Researcher: The target is a ubiquitin-like protein from Momordica charantia: MASSIPSYETSESISIGAVIKAVQALPDMDEDFILDACDFLQNPQNGEIFMALAPKLRKRWLLRNLPRPGQMKINFQTVCGKRFGLEVLASDTVEVVKAKIEGKEGYPPEKQRLFYGGVQLEGATTLAECRVTPGSELKIILPKCGGH

The starting design is an antibody Fv, with heavy chain (HC) and light chain (LC): VH: DVQLQESGPSLVKPSQTLSLTCSVTGDSVDNRIWSWIRKFPGNRLEYMGYVWPLGRPTYNPSLKSRISITRDTSKNQYYLDLNSVTTEDTATYYCANNPPDYWGQGTLVTVSA VL: DIVLTQSPATLSVTPGNSVSLSCRASQSDDDVVHWYQQKSHESPRLLIKFLNERASGIPSRFSGSGSGTDFTLSINSVETEDFGMYFCQQNYDKTITFGGGTKLEIK

How does it sit?

Modeller: The HC loops cover the target from Gly117 to Arg131, while the LC loops lie over its strand residues Arg113, Phe115, Lys139 and Ile141. All structures and binding changes here are computed, not measured. Numbering is sequential along each chain, and residues without HC or LC are the target's.

Researcher: HC Tyr50 touches Val119, HC Leu54 Glu129, LC Phe50 both Phe115 and Lys139, and LC Leu51 Val79. With HC Tyr50Leu/Leu54Phe and LC Phe50Asp/Leu51Val, is binding tightened or loosened?

Modeller: Greatly loosened, by the look of the prediction, which cannot place the antibody reliably. Losing two aromatic contacts may matter, but no single change can be blamed.

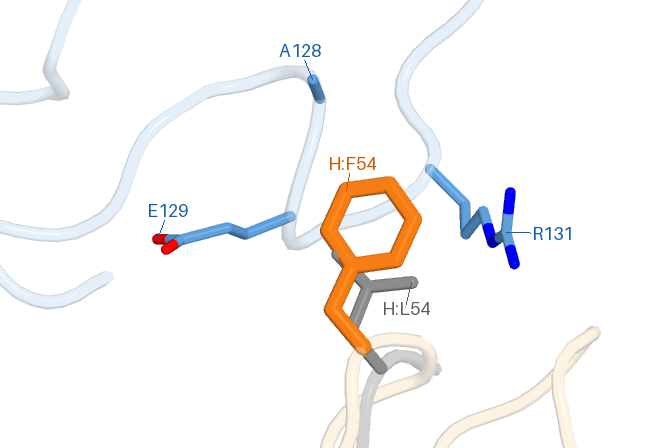
HC Leu54Phe near Ala128, Glu129 and Arg131, with the old side chain gray, the new one orange and target residues blue. Only one of the repeated predictions is pictured each time, with dashes for its possible hydrogen bonds; only those that persist from model to model count as bonds in the text.

Researcher: LC Asp93 makes a backbone hydrogen bond to Gln120. Is LC Asp93Thr worse at binding than the starting design?

Modeller: Yes, it is predicted to be far worse, with no dependable binding arrangement. Threonine branches close to the backbone, which may not suit this loop.

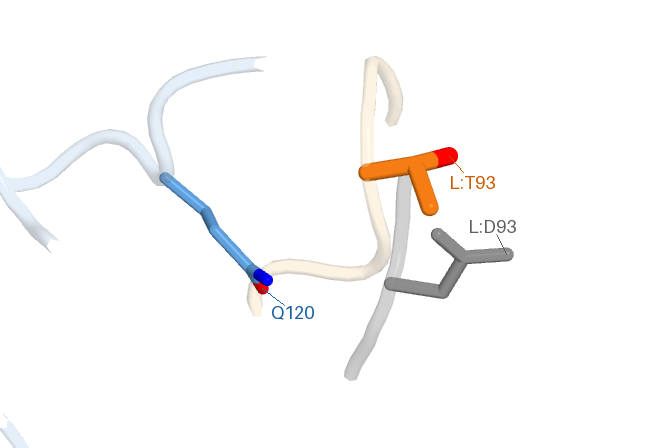
LC Asp93Thr beside Gln120.

Researcher: LC Asn91 rests on Phe115 and hydrogen-bonds to Arg113 and Gly118. True or false: LC Asn91Val/Asp93Gly would outperform the starting design.

Modeller: True, by a large predicted margin, so both changes stay. LC Val91 loses the Gly118 bond but keeps the other contacts, LC Gly93 still bonds to Gln120, and LC Tyr92 now meets Arg113. Nonpolar valine plausibly suits Phe115, and glycine may relax the loop, though their effects cannot be separated.

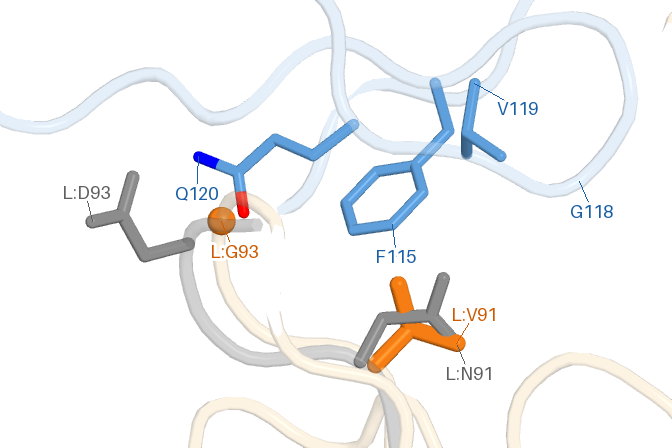
LC Asn91Val/Asp93Gly with Phe115, Gly118, Val119 and Gln120.

Researcher: LC Asn52 grazes Val79, while HC Trp34, HC Thr58 and LC Thr95 make no lasting contact. Do HC Trp34Ser/Thr58Val and LC Asn52His/Thr95Arg together tighten or loosen binding?

Modeller: They tighten it in the model, and all four carry forward. None gains a contact, but HC Asn98 now hydrogen-bonds to the Gly117 backbone, so the benefit may be indirect.

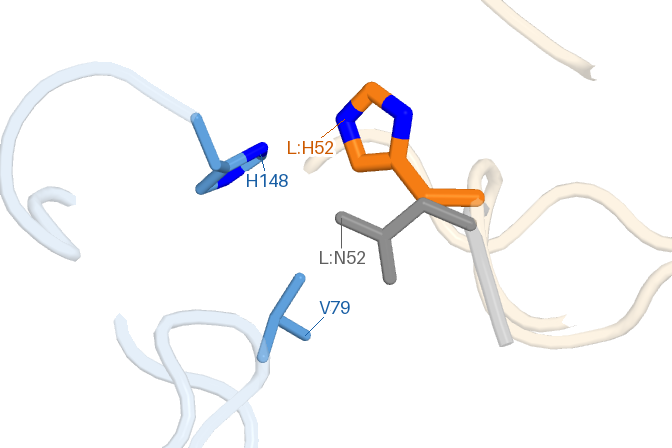
LC Asn52His with Val79 and His148.

Researcher: Take that HC Asn98, bonded to Gly117. Is HC Asn98Ser worse than the best design so far?

Modeller: No, it is predicted to be about equivalent, and is not kept. Serine makes the same bond, so either small polar residue seems adequate. HC Leu54 gains a backbone bond with Glu129, while LC Lys94 stops packing against Glu122.

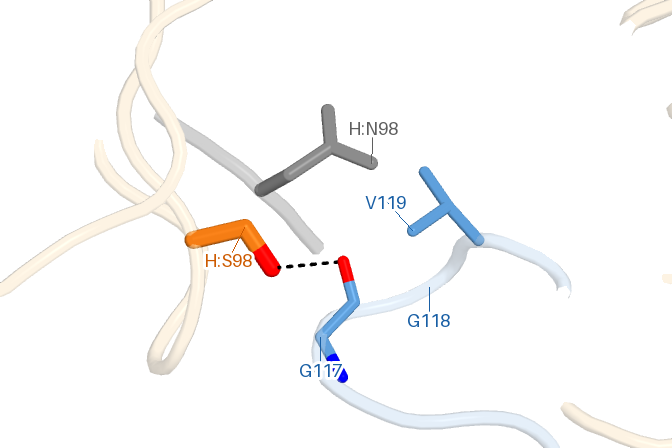
HC Asn98Ser beside Gly117, Gly118 and Val119.

Researcher: LC Phe50 covers Phe115, Lys139 and Ile141, and LC Tyr92 leans on Arg113. True or false: LC Phe50Pro/Tyr92Leu would outperform the best design so far.

Modeller: False, it is expected to fall far short. LC Pro50 reaches only Lys139, and LC Leu92 merely brushes Arg113 and Gln120. New contacts elsewhere apparently cannot replace the two rings, though either change could be responsible.

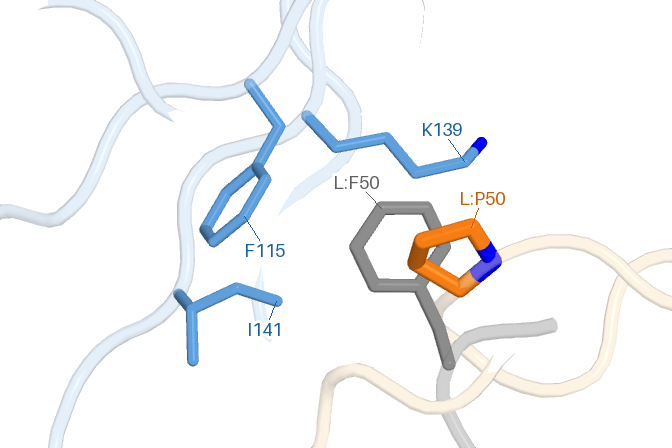
LC Phe50Pro with Phe115, Lys139 and Ile141.

Researcher: LC Val32 sits against Phe115 and Ile141. With LC Val32Arg, is binding tightened or loosened?

Modeller: Sharply loosened, as modelled. The arginine touches Ile141 but loses Phe115. A long, positive side chain probably fits badly on a hydrophobic patch flanked by Arg113 and Lys139.

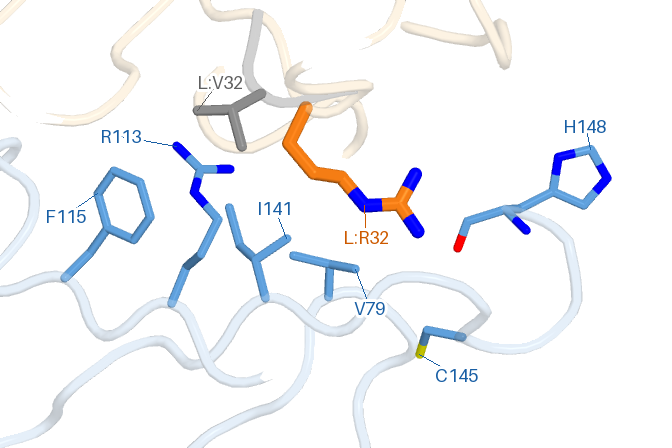
LC Val32Arg amid Val79, Arg113, Phe115 and Ile141.

Researcher: LC Asp30 forms a salt bridge with Arg113 and touches Ile141. LC Phe50 covers its patch, LC Leu51 skims His148, and LC Gly93 bonds to Gln120. Is LC Asp30Gly/Phe50Tyr/Leu51Val/Gly93Ala worse than the best design so far?

Modeller: Yes, predicted binding is worse. The salt bridge goes, LC Tyr50 misses Ile141, LC Val51 has no lasting contact, and HC Pro53 leaves Cys130. LC Ala93 keeps its bond. The lost charge pair is one plausible cause among several.

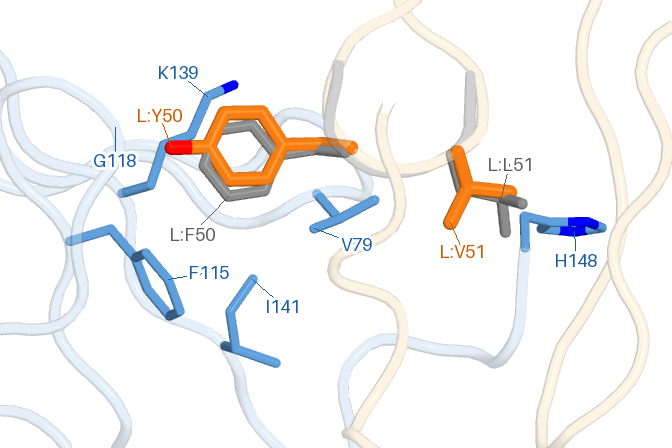
LC Phe50Tyr/Leu51Val with Val79, Phe115, Lys139 and Ile141.

Researcher: HC Pro53 lies against Cys130 and Arg131, and LC Asp30 against Arg113 and Ile141. True or false: HC Pro53Ala with LC Asp30Glu would outperform the best design so far.

Modeller: False, it is predicted to underperform. HC Ala53 loses Cys130, and LC Glu30 keeps the salt bridge but loses Ile141. Shape may count as well as charge, although neither change is isolated.

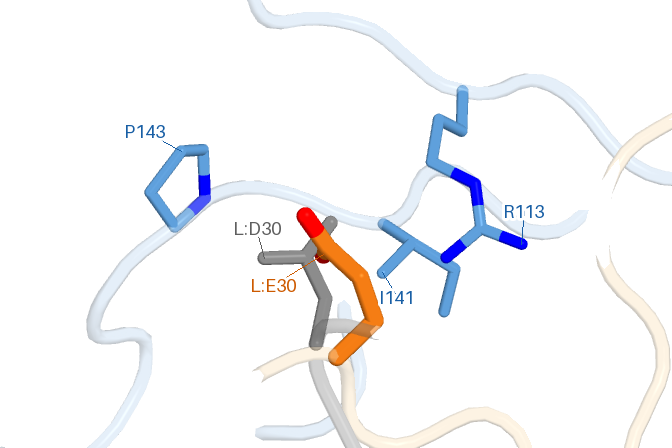
LC Asp30Glu with Arg113, Ile141 and Pro143.

Researcher: HC Trp52 spans Val119, Leu121 and Cys130. Does HC Trp52Asp tighten or loosen binding?

Modeller: Seemingly neither, in the prediction, so it is set aside. The aspartate has no stable contact, and the salt bridge from HC Arg56 to Glu122 is among other losses. However, HC Pro53 gains a backbone bond to Arg131, and LC Asp31 and LC Leu51 reach Val79, which may compensate.

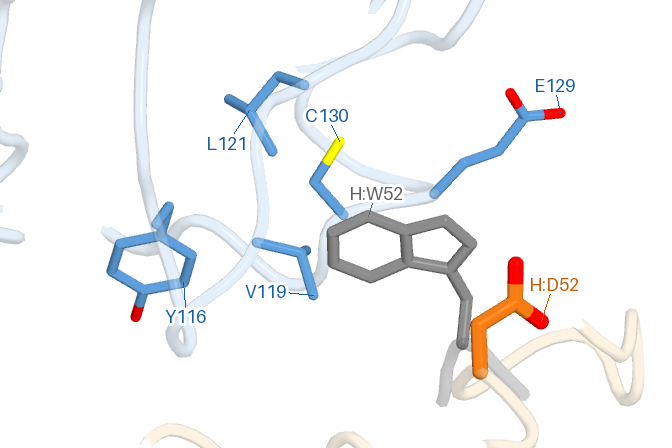
HC Trp52Asp with Val119, Leu121, Glu129 and Cys130.

Researcher: At the same tryptophan, is HC Trp52Leu worse than the best design so far?

Modeller: No, it is predicted to be better, and it is adopted. Leucine packs against Glu129 and Cys130, while HC Leu54 gains Ala128 and a backbone bond with Glu129. HC Arg56 releases Glu122 and Thr125. Perhaps a smaller hydrophobic residue lets the loop settle on this short helix while supplying packing that aspartate cannot.

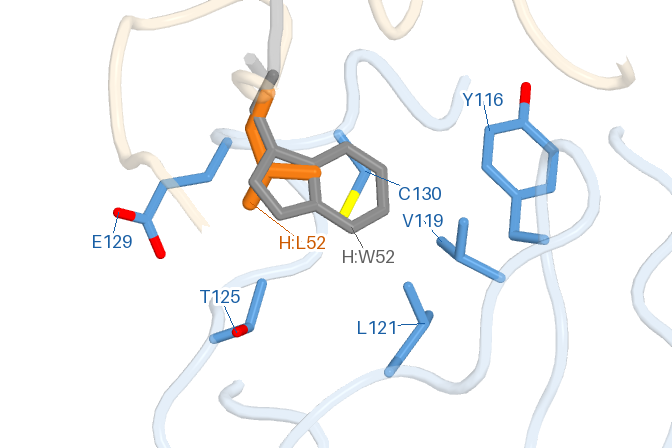
HC Trp52Leu with Val119, Leu121, Glu129 and Cys130.

Researcher: LC Gly93 holds Gln120 through its backbone. True or false: LC Gly93Gln would outperform the best design so far.

Modeller: False, the two are expected to roughly tie, so glycine stays. The bond persists, and HC Arg56 regains Glu122 and Thr125. A backbone contact could explain why a long side chain is tolerated, provided it does not branch early like threonine.

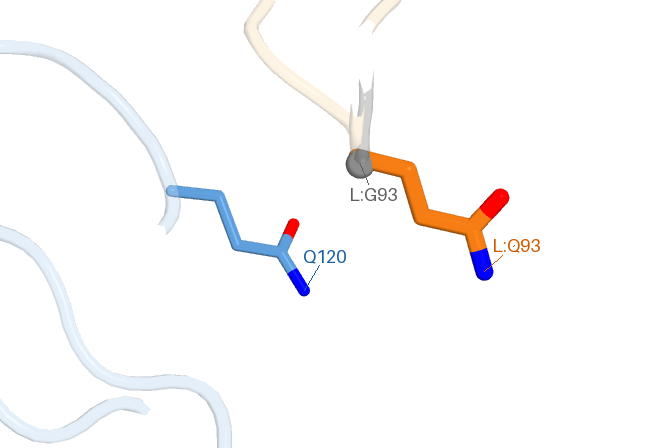
LC Gly93Gln beside Gln120.

Researcher: HC Arg56 now pairs with Glu129, and HC Pro99 rests on Gly117. With HC Arg56Lys/Pro99Val, is binding tightened or loosened?

Modeller: Neither, as far as the model shows, and both are dropped. HC Lys56 pairs with Glu122 and bonds to Thr125. HC Val99 makes a backbone bond with Gly117 while HC Asn98 loses its own, and HC Ile33 gains Val119. These look like even trades.

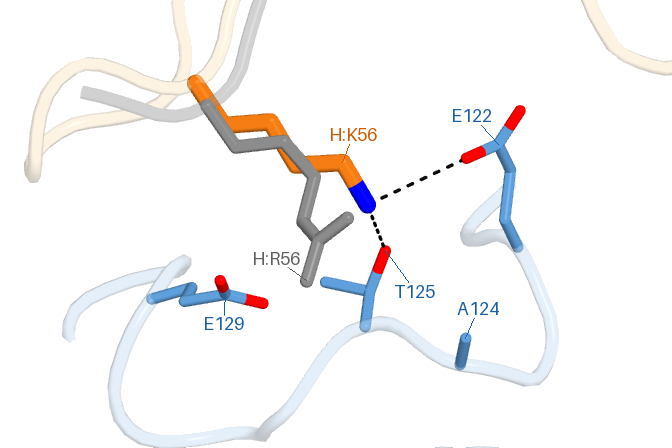
HC Arg56Lys with Glu122, Thr125 and Glu129.

Researcher: HC Asp30 holds Arg131 by a salt bridge and a backbone bond, and HC Asn98 bonds to Gly117. Is HC Asp30Val/Asn98His worse than the best design so far?

Modeller: No, predicted binding is about the same, and neither is retained. Both new residues simply pack against those partners. HC Arg56 returns to Glu122 and Thr125, possibly offsetting the lost polar contacts.

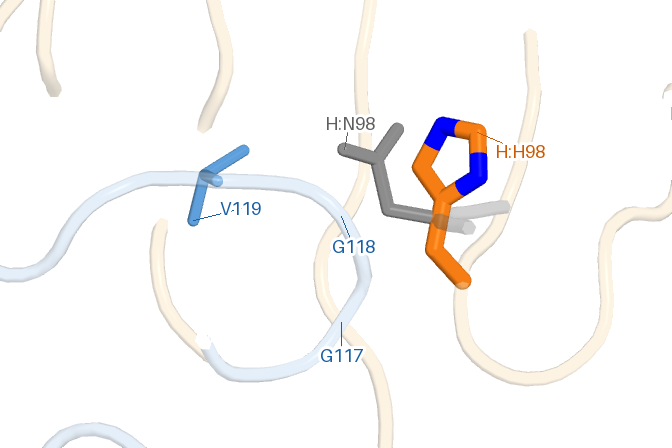
HC Asn98His beside Gly117, Gly118 and Val119.

Researcher: Which design is best overall?

Modeller: The one with HC Trp34Ser/Trp52Leu/Thr58Val and LC Asn52His/Asn91Val/Asp93Gly/Thr95Arg, confidently modelled and predicted to bind far better than the start: VH: DVQLQESGPSLVKPSQTLSLTCSVTGDSVDNRISSWIRKFPGNRLEYMGYVLPLGRPVYNPSLKSRISITRDTSKNQYYLDLNSVTTEDTATYYCANNPPDYWGQGTLVTVSA VL: DIVLTQSPATLSVTPGNSVSLSCRASQSDDDVVHWYQQKSHESPRLLIKFLHERASGIPSRFSGSGSGTDFTLSINSVETEDFGMYFCQQVYGKRITFGGGTKLEIK

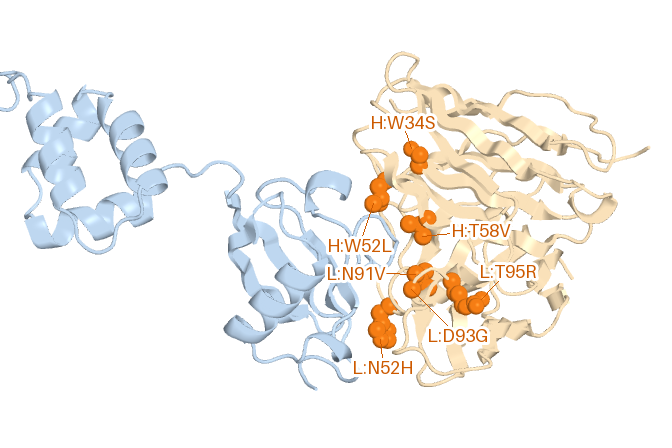
The final complex, with the target pale blue, the binder pale orange and changed side chains as orange spheres.

Researcher: What does this target want from a binder?

Modeller: The predictions favor hydrophobic cover for Phe115 and Ile141: compact valine at LC 32 and a phenylalanine ring at LC 50, with valine at LC 91 also meeting Phe115. Around Arg113 they favor aspartate at LC 30 and tyrosine at LC 92. LC 93 reaches Gln120 through its backbone and takes glycine or glutamine.

Along Ala128 to Arg131, they favor leucine at HC 52, with HC Pro53 and HC Leu54 beside it. There seems to be more freedom at HC 30, at HC 98, and at HC 56, where either arginine or lysine finds a glutamate. Much of this rests on grouped changes, including the case for keeping LC Phe50. The clearest things to avoid are arginine at LC 32 and, at least in the starting loop, threonine at LC 93.